# Mutations in a nanobody against a Nitrosopumilus output domain-containing protein

The target is a Nitrosopumilus output domain-containing protein from Nitrosarchaeum.

Target sequence: MRDFESGQSQKKYQDTISQTIETSLIDLYGINGYKSIIQAMMKECDKSEKEITGNYELFSSMIQRIFGKIGDSKILEPIKMEINKIQDINMISQT

Starting nanobody, numbered sequentially along the chain: DVQLQESGGGSVQAGGSLTLSCTASGLGLDFYNMGWYRQAPGKERELIATIYLNVLTEYKDSVQGRFIITRDNTGDNTKSTVTLQMNRLKPEDTAVYYCNTRYWSTGRSTWGQGTRVTVSS

Computed backbone of the complex, before any changes:
Amino acid sequence: MRDFESGQSQKKYQDTISQTIETSLIDLYGINGYKSIIQAMMKECDKSEKEITGNYELFSSMIQRIFGKIGDSKILEPIKMEINKIQDINMISQT
Amino acid sequence: DVQLQESGGGSVQAGGSLTLSCTASGLGLDFYNMGWYRQAPGKERELIATIYLNVLTEYKDSVQGRFIITRDNTGDNTKSTVTLQMNRLKPEDTAVYYCNTRYWSTGRSTWGQGTRVTVSS
């Protein structure tokens, strides 16, 4: 039973991360900015939107490849607080 | 490969404005960041403005607030036009200005031939 809940918790975690990234990028750069970033990542990784945005480590590494250092300050830092909250909640629910 | 064509250079009095244009042709331009560099006589070429995809801009401090980089891509990403609007020009802005493309932030780079800007005091 813990394996089922752990798997469902991981899917819920990934969906929450994906929603947060989408919402935050649209707020920061508009829907066209979000689409430009994500479509470039989808083409490079050959992955779906959710496979990228639901995997924060992959998403953040792709931001760094596309934008370099300015990706950290202009994209990753502004969303970091919301991402950290989700990661912290997920760690607590796994215990 | 990407091909670049620059235009818009010339001579202007201090305080004036100029608009530089760069047209990129190629495939997959939605994977390329574009920017402007300049090289003054006797100095090294320096990066002054970058537009990352069509999302973020970054400027060297010496041009921040005076220069504006913008970009327009065709829908099939085979042509891209990058513009540098240069306002409140100073004699120290005198240089040859180069358009540059790079695959994302670390990839292969292509340079234009340069366009000369002269700002008289």

All structures and binding effects described here are computed, not measured.

Trial 1. The F31L+L53G variant's affinity is estimated to be far lower than that of the starting design, which remains the incumbent. Originally, Phe31 in CDR1 rests against the target's Ala40 and Lys43, and Leu53 in CDR2 against its Ile66. The variant cannot be placed reliably on the target. Both mutations remove nonpolar surface, a plausible cause, but their effects cannot be separated.

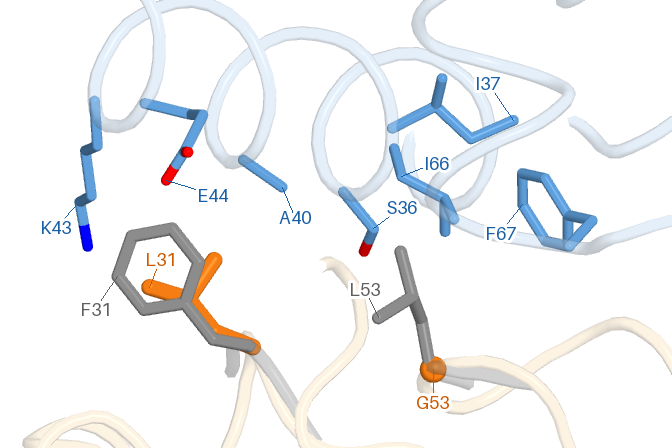
F31L+L53G laid onto the earlier pose, with old side chains gray, new ones orange, and target residues, including Ala40, Lys43 and Ile66, blue. The close-ups each come from a single predicted structure, whose polar contacts are dashed; the discussion ignores those that don't recur across predictions.

Trial 2. Against the target, the L56F variant is predicted to perform on par with the incumbent. Leu56 in CDR2 touches the target's Tyr29, Phe67, Lys74 and Ile75; phenylalanine exchanges Ile75 for Ile70. The binder's Leu53 and Ser105 gain contacts, while its Asp30 loses a salt bridge to target Lys43. These changes may offset one another, and the mutation is not kept.

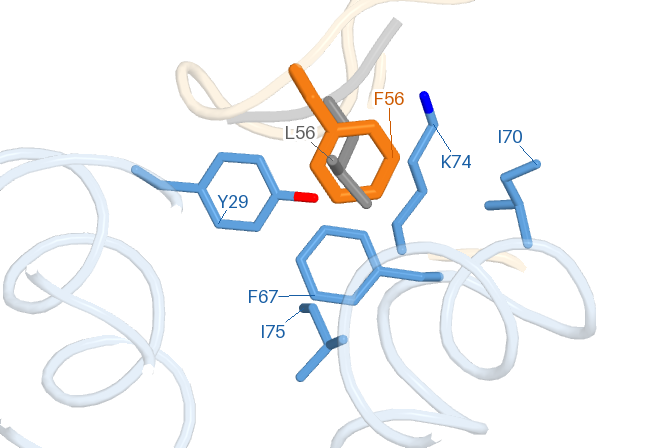
L56F among target Tyr29, Phe67, Ile70, Lys74 and Ile75.

Trial 3. F31V+Y52D pushes predicted binding sharply downward. No dependable pose emerges. Valine offers less surface than phenylalanine to the target's Ala40 and Lys43, and aspartate puts a charge where the binder's Tyr52 ring covered target Phe67 and Ile70. Either mutation could account for the loss.

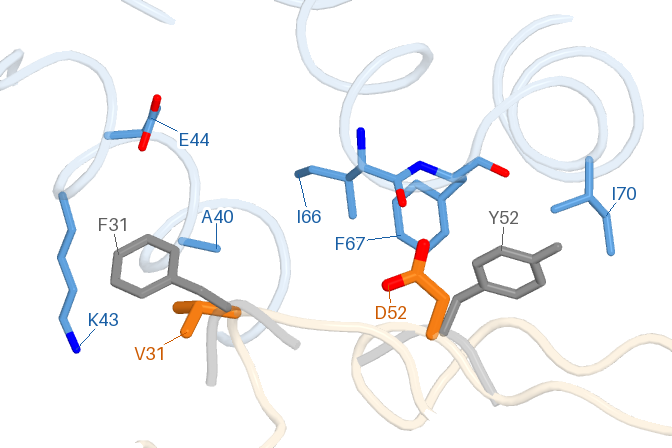
F31V+Y52D laid onto the earlier pose, near target Ala40, Lys43, Phe67 and Ile70.

Trial 4. After L53F, the binder is expected to show a large loss in affinity relative to the incumbent. The ring retains leucine's contact with target Ile66 and adds Ala40 and Phe67. However, the binder's Asp30, Asn33 and Tyr103 lose their polar links to the target's Lys43, Ile66 backbone and Glu44, respectively. The extra bulk may disturb the fit of the neighboring loops.

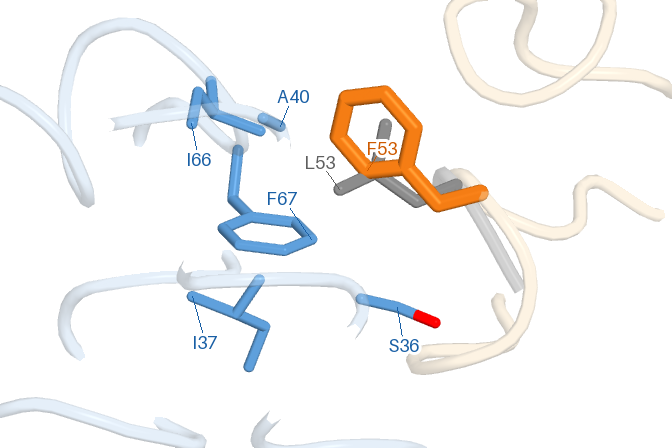
L53F beside target Ala40, Ile66 and Phe67.

Trial 5. With L56W+E58V, the binder is computed to bind far more weakly than the incumbent. The mutations enlarge the side chain facing target Tyr29 and Phe67 and shorten the one lying against target Ile70. Crowding by tryptophan and loss of the glutamate contact are both possible, but there is no trustworthy pose in which to examine them.

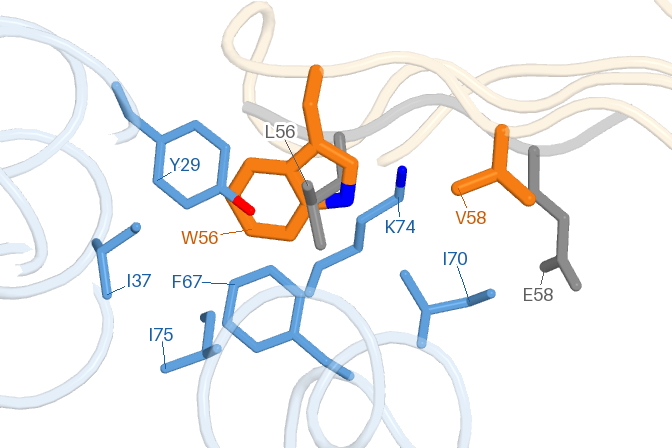
L56W+E58V with target Tyr29, Phe67, Ile70 and Lys74.

Trial 6. The N54D+L56I variant's affinity is estimated to be higher than that of the incumbent. The binder's Asn54 has no steady partner, whereas Asp54 forms a hydrogen bond with target Ser36, whose hydroxyl suits a carboxylate. Ile56 preserves leucine's contacts and also reaches target Ile70, with different branching and no added volume. Either may supply the gain, and both are carried forward.

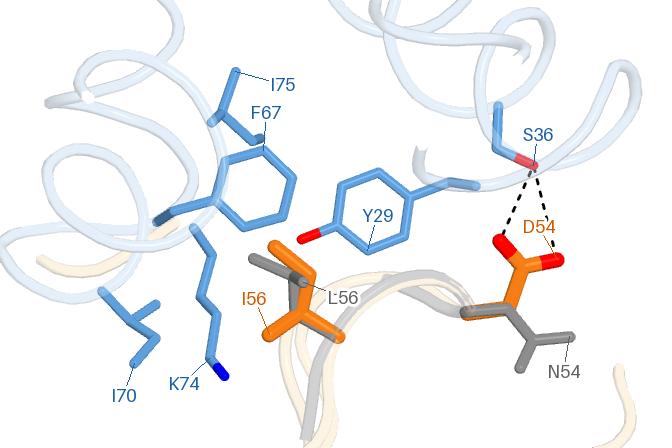
N54D+L56I with target Tyr29, Ser36, Phe67 and Ile70.

Trial 7. Against the target, the I56Y variant is predicted to perform far worse than the new incumbent. Isoleucine nestles among the target's Tyr29, Phe67, Ile70, Lys74 and Ile75. Tyrosine is longer and ends in a hydroxyl that this largely nonpolar site may not accommodate, although the variant's placement is too uncertain to show this.

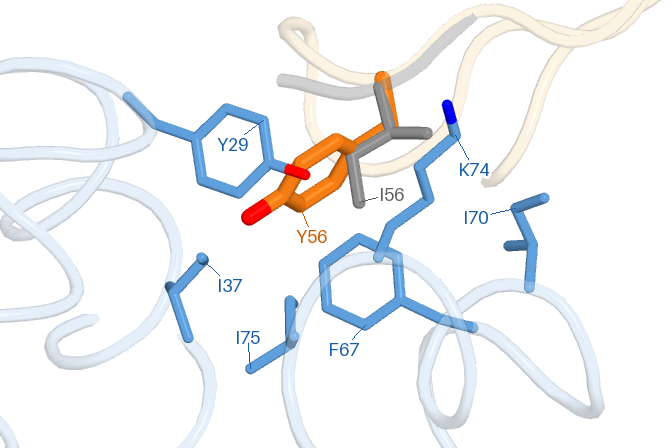
I56Y laid onto the earlier pose, among target Tyr29, Phe67, Ile70 and Ile75.

Trial 8. L53F, now made alongside Asp54 and Ile56 in the binder, pushes modelled binding steeply downward. Leucine lies against target Ile66, while the phenylalanine variant finds no convincing pose. Together with trial 4, this suggests that the position has too little room for an aromatic ring.

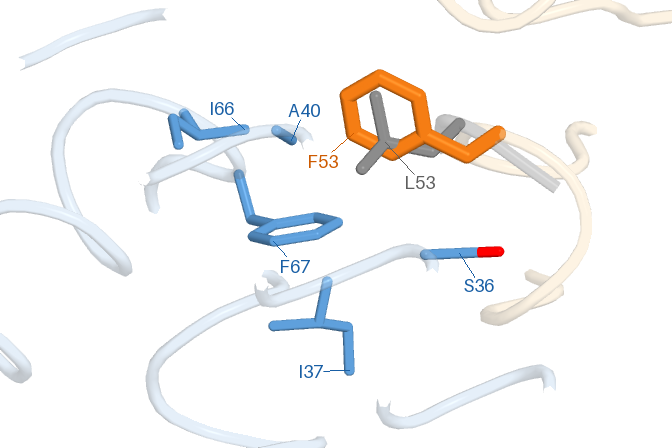
L53F near target Ile37, Ala40, Ile66 and Phe67.

Trial 9. After F31D, the binder is expected to show a loss in affinity relative to the incumbent. Aspartate forms a salt bridge with target Lys43 in place of the ring's packing against that residue and Ala40. The binder's Asn33, Tyr103 and Ser105 also lose hydrogen bonds to the target. Charge pairing apparently does not repay these losses.

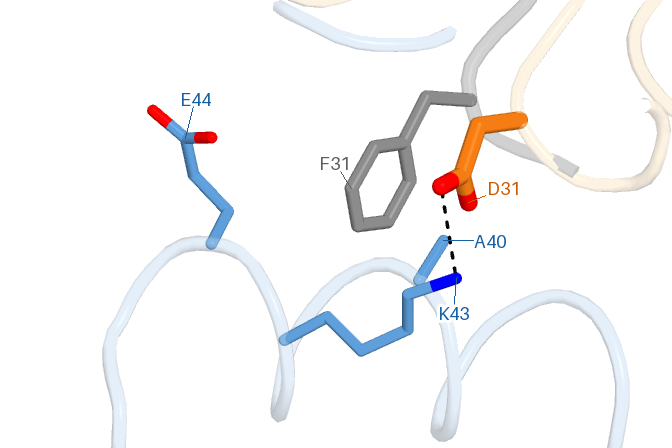
F31D beside target Ala40, Lys43 and Glu44.

Trial 10. With Y52R, the binder is computed to bind much more weakly than the incumbent. Tyrosine presents a flat aromatic surface to the target's Phe67 and Ile70, and the arginine variant has no well-defined position on the target. A flexible, charged side chain is probably a poor match for this hydrophobic patch.

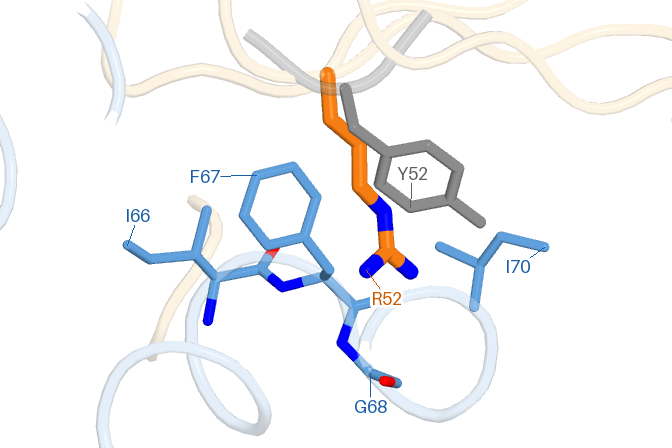
Y52R laid onto the earlier pose, near target Phe67 and Ile70.

Trial 11. The L53I variant's affinity is estimated to be lower than that of the incumbent. Isoleucine keeps the contact with target Ile66 and adds Ser36, Ile37 and Phe67, so the contacts alone do not explain the decline. As with phenylalanine here, touching more of the target brings no benefit; leucine's shape may simply fit with less strain.

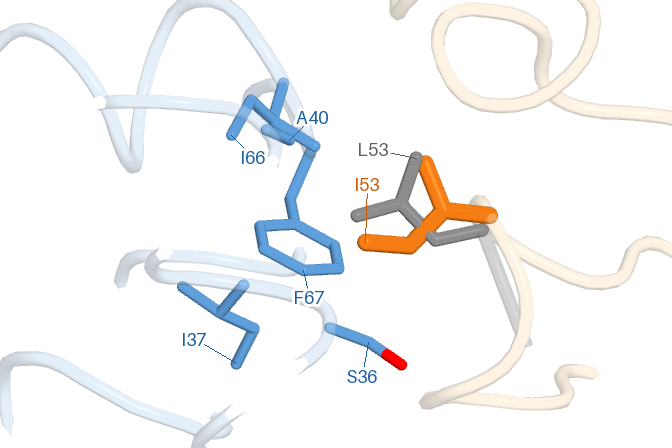
L53I among target Ser36, Ile37, Ile66 and Phe67.

Trial 12. Against the target, the I56L+S105G variant is predicted to perform far worse than the incumbent. Returning to leucine gives up target Ile70. In CDR3, Ser105 hydrogen-bonds to the target backbone from Arg65 through Gly68, whereas glycine only grazes Arg65. Losing the hydroxyl and loosening the loop could be costly, but the trial does not isolate either mutation.

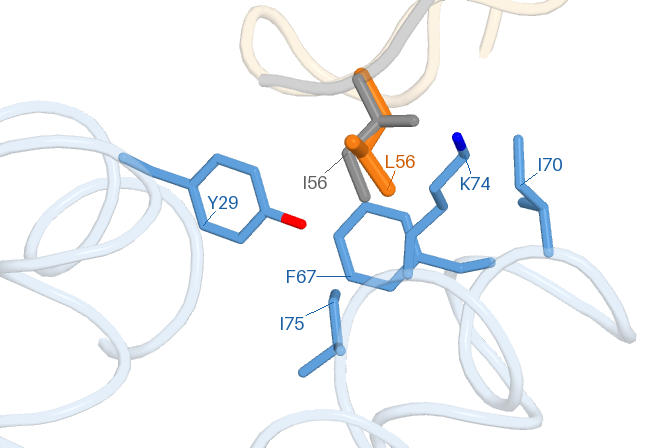
The I56L mutation with target Tyr29, Phe67, Ile70 and Ile75.

Trial 13. N33H pushes predicted binding upward. Histidine in CDR1 retains asparagine's hydrogen bond to the backbone of target Ile66 and adds packing against Ile66 and Phe67. Elsewhere, the binder's Ser105 rearranges its hydrogen bonds, and its Tyr103 loses the bond to target Glu44. A ring that can both bond and pack seems to suit this meeting of backbone and nonpolar side chains. The variant becomes the incumbent.

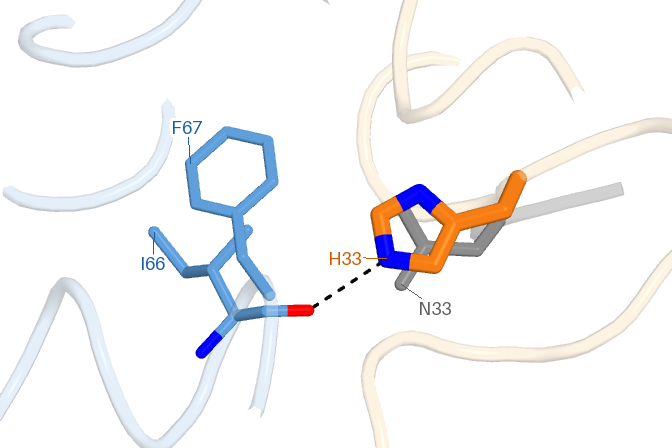
N33H beside target Ile66 and Phe67.

Trial 14. After H33V+E58L, the binder is expected to show a large loss in affinity relative to the incumbent. Valine's side chain cannot reproduce histidine's hydrogen bond to target Ile66, and leucine replaces the glutamate lying against target Ile70. The complex cannot be modelled with confidence, and the share of each mutation remains unknown.

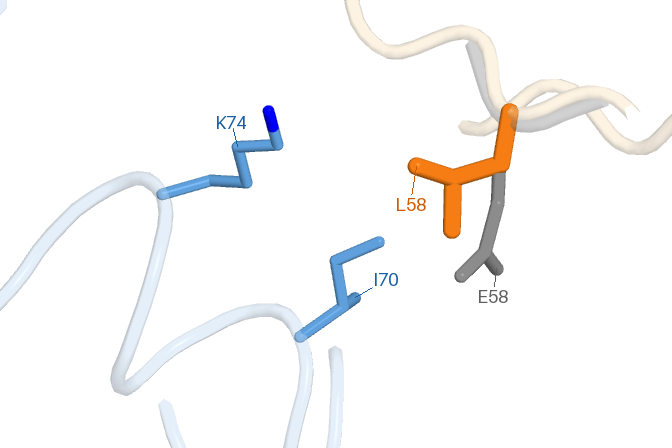
The E58L mutation laid onto the earlier pose, near target Ile70 and Lys74.

Trial 15. With G28D, the binder is computed to bind about as strongly as the incumbent. Gly28 in CDR1 makes no lasting contact, and aspartate merely brushes target Lys43, while the binder's His33, Trp104 and Ser105 shed some contacts. The new charge is probably too peripheral to help, and glycine stays.

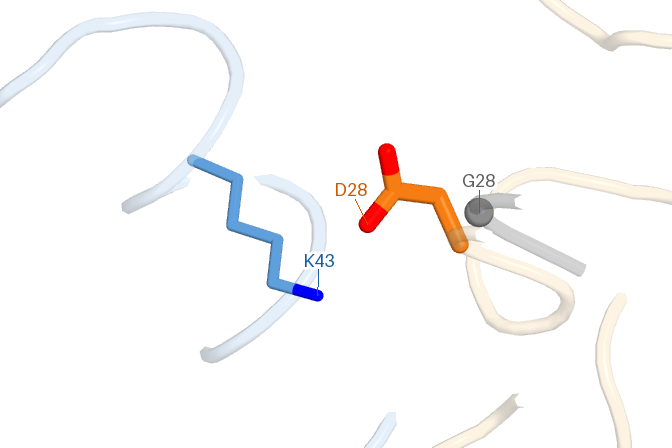
G28D near target Lys43.

Trial 16. The R102Y variant's affinity is estimated to be higher than that of the incumbent. Neither side chain at this CDR3 position touches the target consistently, so the effect is presumably indirect, perhaps through loop shape or charge. The binder's Phe31 gains target Gln39, and its Leu53 shifts from target Ile66 to Ile37 and Ala40. Its Trp104 leaves target Met62, and its Ser105 loses a backbone hydrogen bond with target Arg65. The mutation is kept.

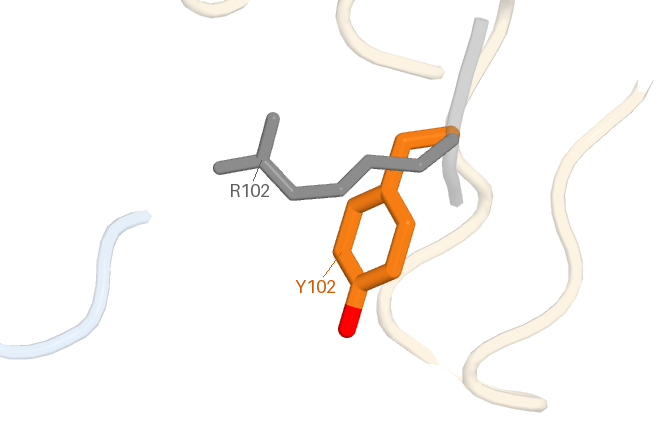
R102Y, with no target residue close enough to be drawn.

Trial 17. The I56Y variant of this incumbent is predicted to perform far worse against the target. Tyrosine retains the target's Ile70 and Lys74 but loses Tyr29, Phe67 and Ile75. The binder's His33 also stops packing against target Ile66, and its Trp104 loses a hydrogen bond to target Glu44. Since phenylalanine is tolerated in trial 2, albeit in an earlier design, the hydroxyl may be more troublesome than the ring.

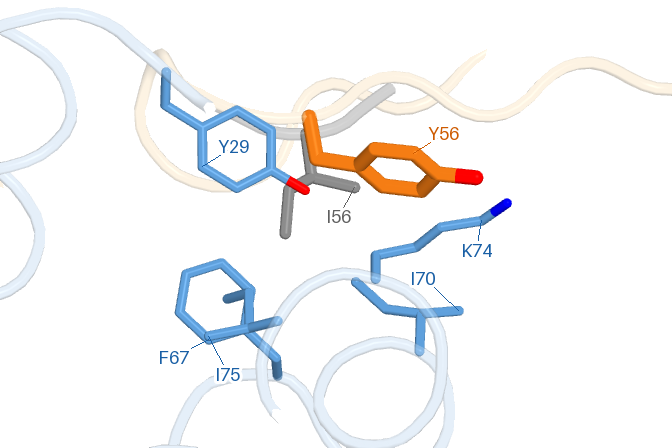
I56Y with target Tyr29, Phe67, Ile70, Lys74 and Ile75.

Trial 18. After W104N, the binder is expected to show a loss in affinity relative to the incumbent. Tryptophan spans the target's Ala40, Arg65 and Ile66 and hydrogen-bonds to its Glu44. Asparagine still touches Ile66 and bonds to the Arg65 backbone, while the binder's Tyr103 and Ser105 take up bonds to Glu44. These polar contacts apparently cannot replace the broad indole surface, and tryptophan stays.

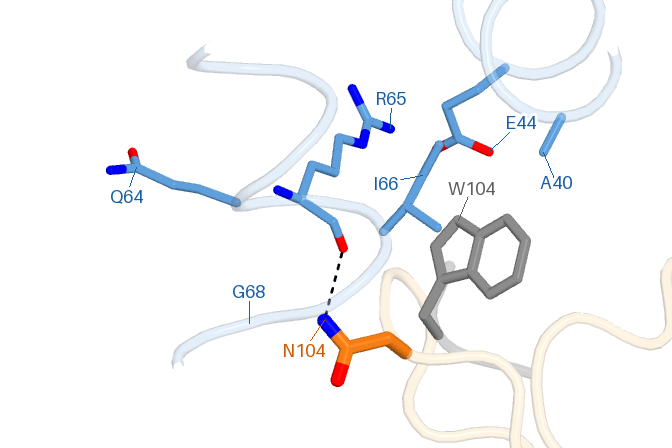
W104N among target Ala40, Glu44, Arg65 and Ile66.

The best design overall is that of trial 16, which carries N33H+N54D+L56I+R102Y. It is predicted to bind far better than the starting nanobody, and its interface is modelled with confidence.

Final sequence: DVQLQESGGGSVQAGGSLTLSCTASGLGLDFYHMGWYRQAPGKERELIATIYLDVITEYKDSVQGRFIITRDNTGDNTKSTVTLQMNRLKPEDTAVYYCNTYYWSTGRSTWGQGTRVTVSS

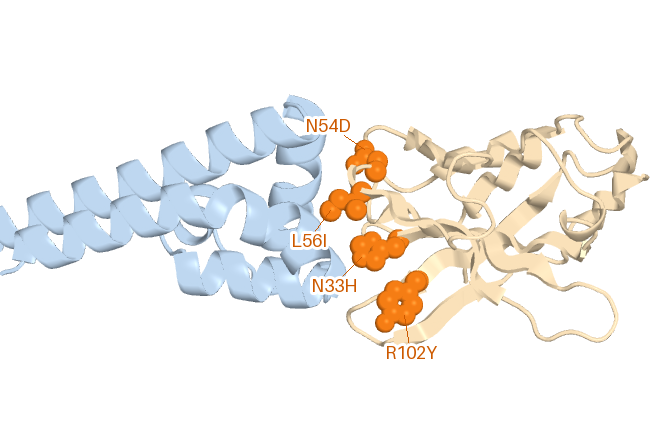
The whole final complex, with the target pale blue, the binder pale orange, and the side chains of N33H+N54D+L56I+R102Y as orange spheres.

On this helical site, the predictions favor a closely fitted nonpolar center supplied by CDR2. The binder's aromatic Tyr52 covers target Phe67 and Ile70, its Leu53 meets target Ile37, Ala40 and Phe67, and its small Val55 lies against target Tyr29, Gly33 and Ile37. Binder position 56 suits a hydrophobic residue such as isoleucine, whose predicted gain is shared with an aspartate at 54 that bonds to target Ser36.

Around that center, the predictions favor rings on the binder: Phe31 against target Gln39, Ala40 and Lys43, His33 bonding and packing at target Ile66, and Trp104 combining broad packing with a bond to target Glu44. Tyrosine is preferred to arginine at 102 despite making no steady contact. The binder also retains Asp30, paired with target Lys43, and Glu58, against target Ile70, though neither is tested alone.

The predictions argue against aspartate at binder position 31, arginine at 52, phenylalanine or isoleucine at 53, tyrosine at 56 and asparagine at 104. They favor keeping well-fitted packing over trading it for a new salt bridge or extra hydrogen bonds.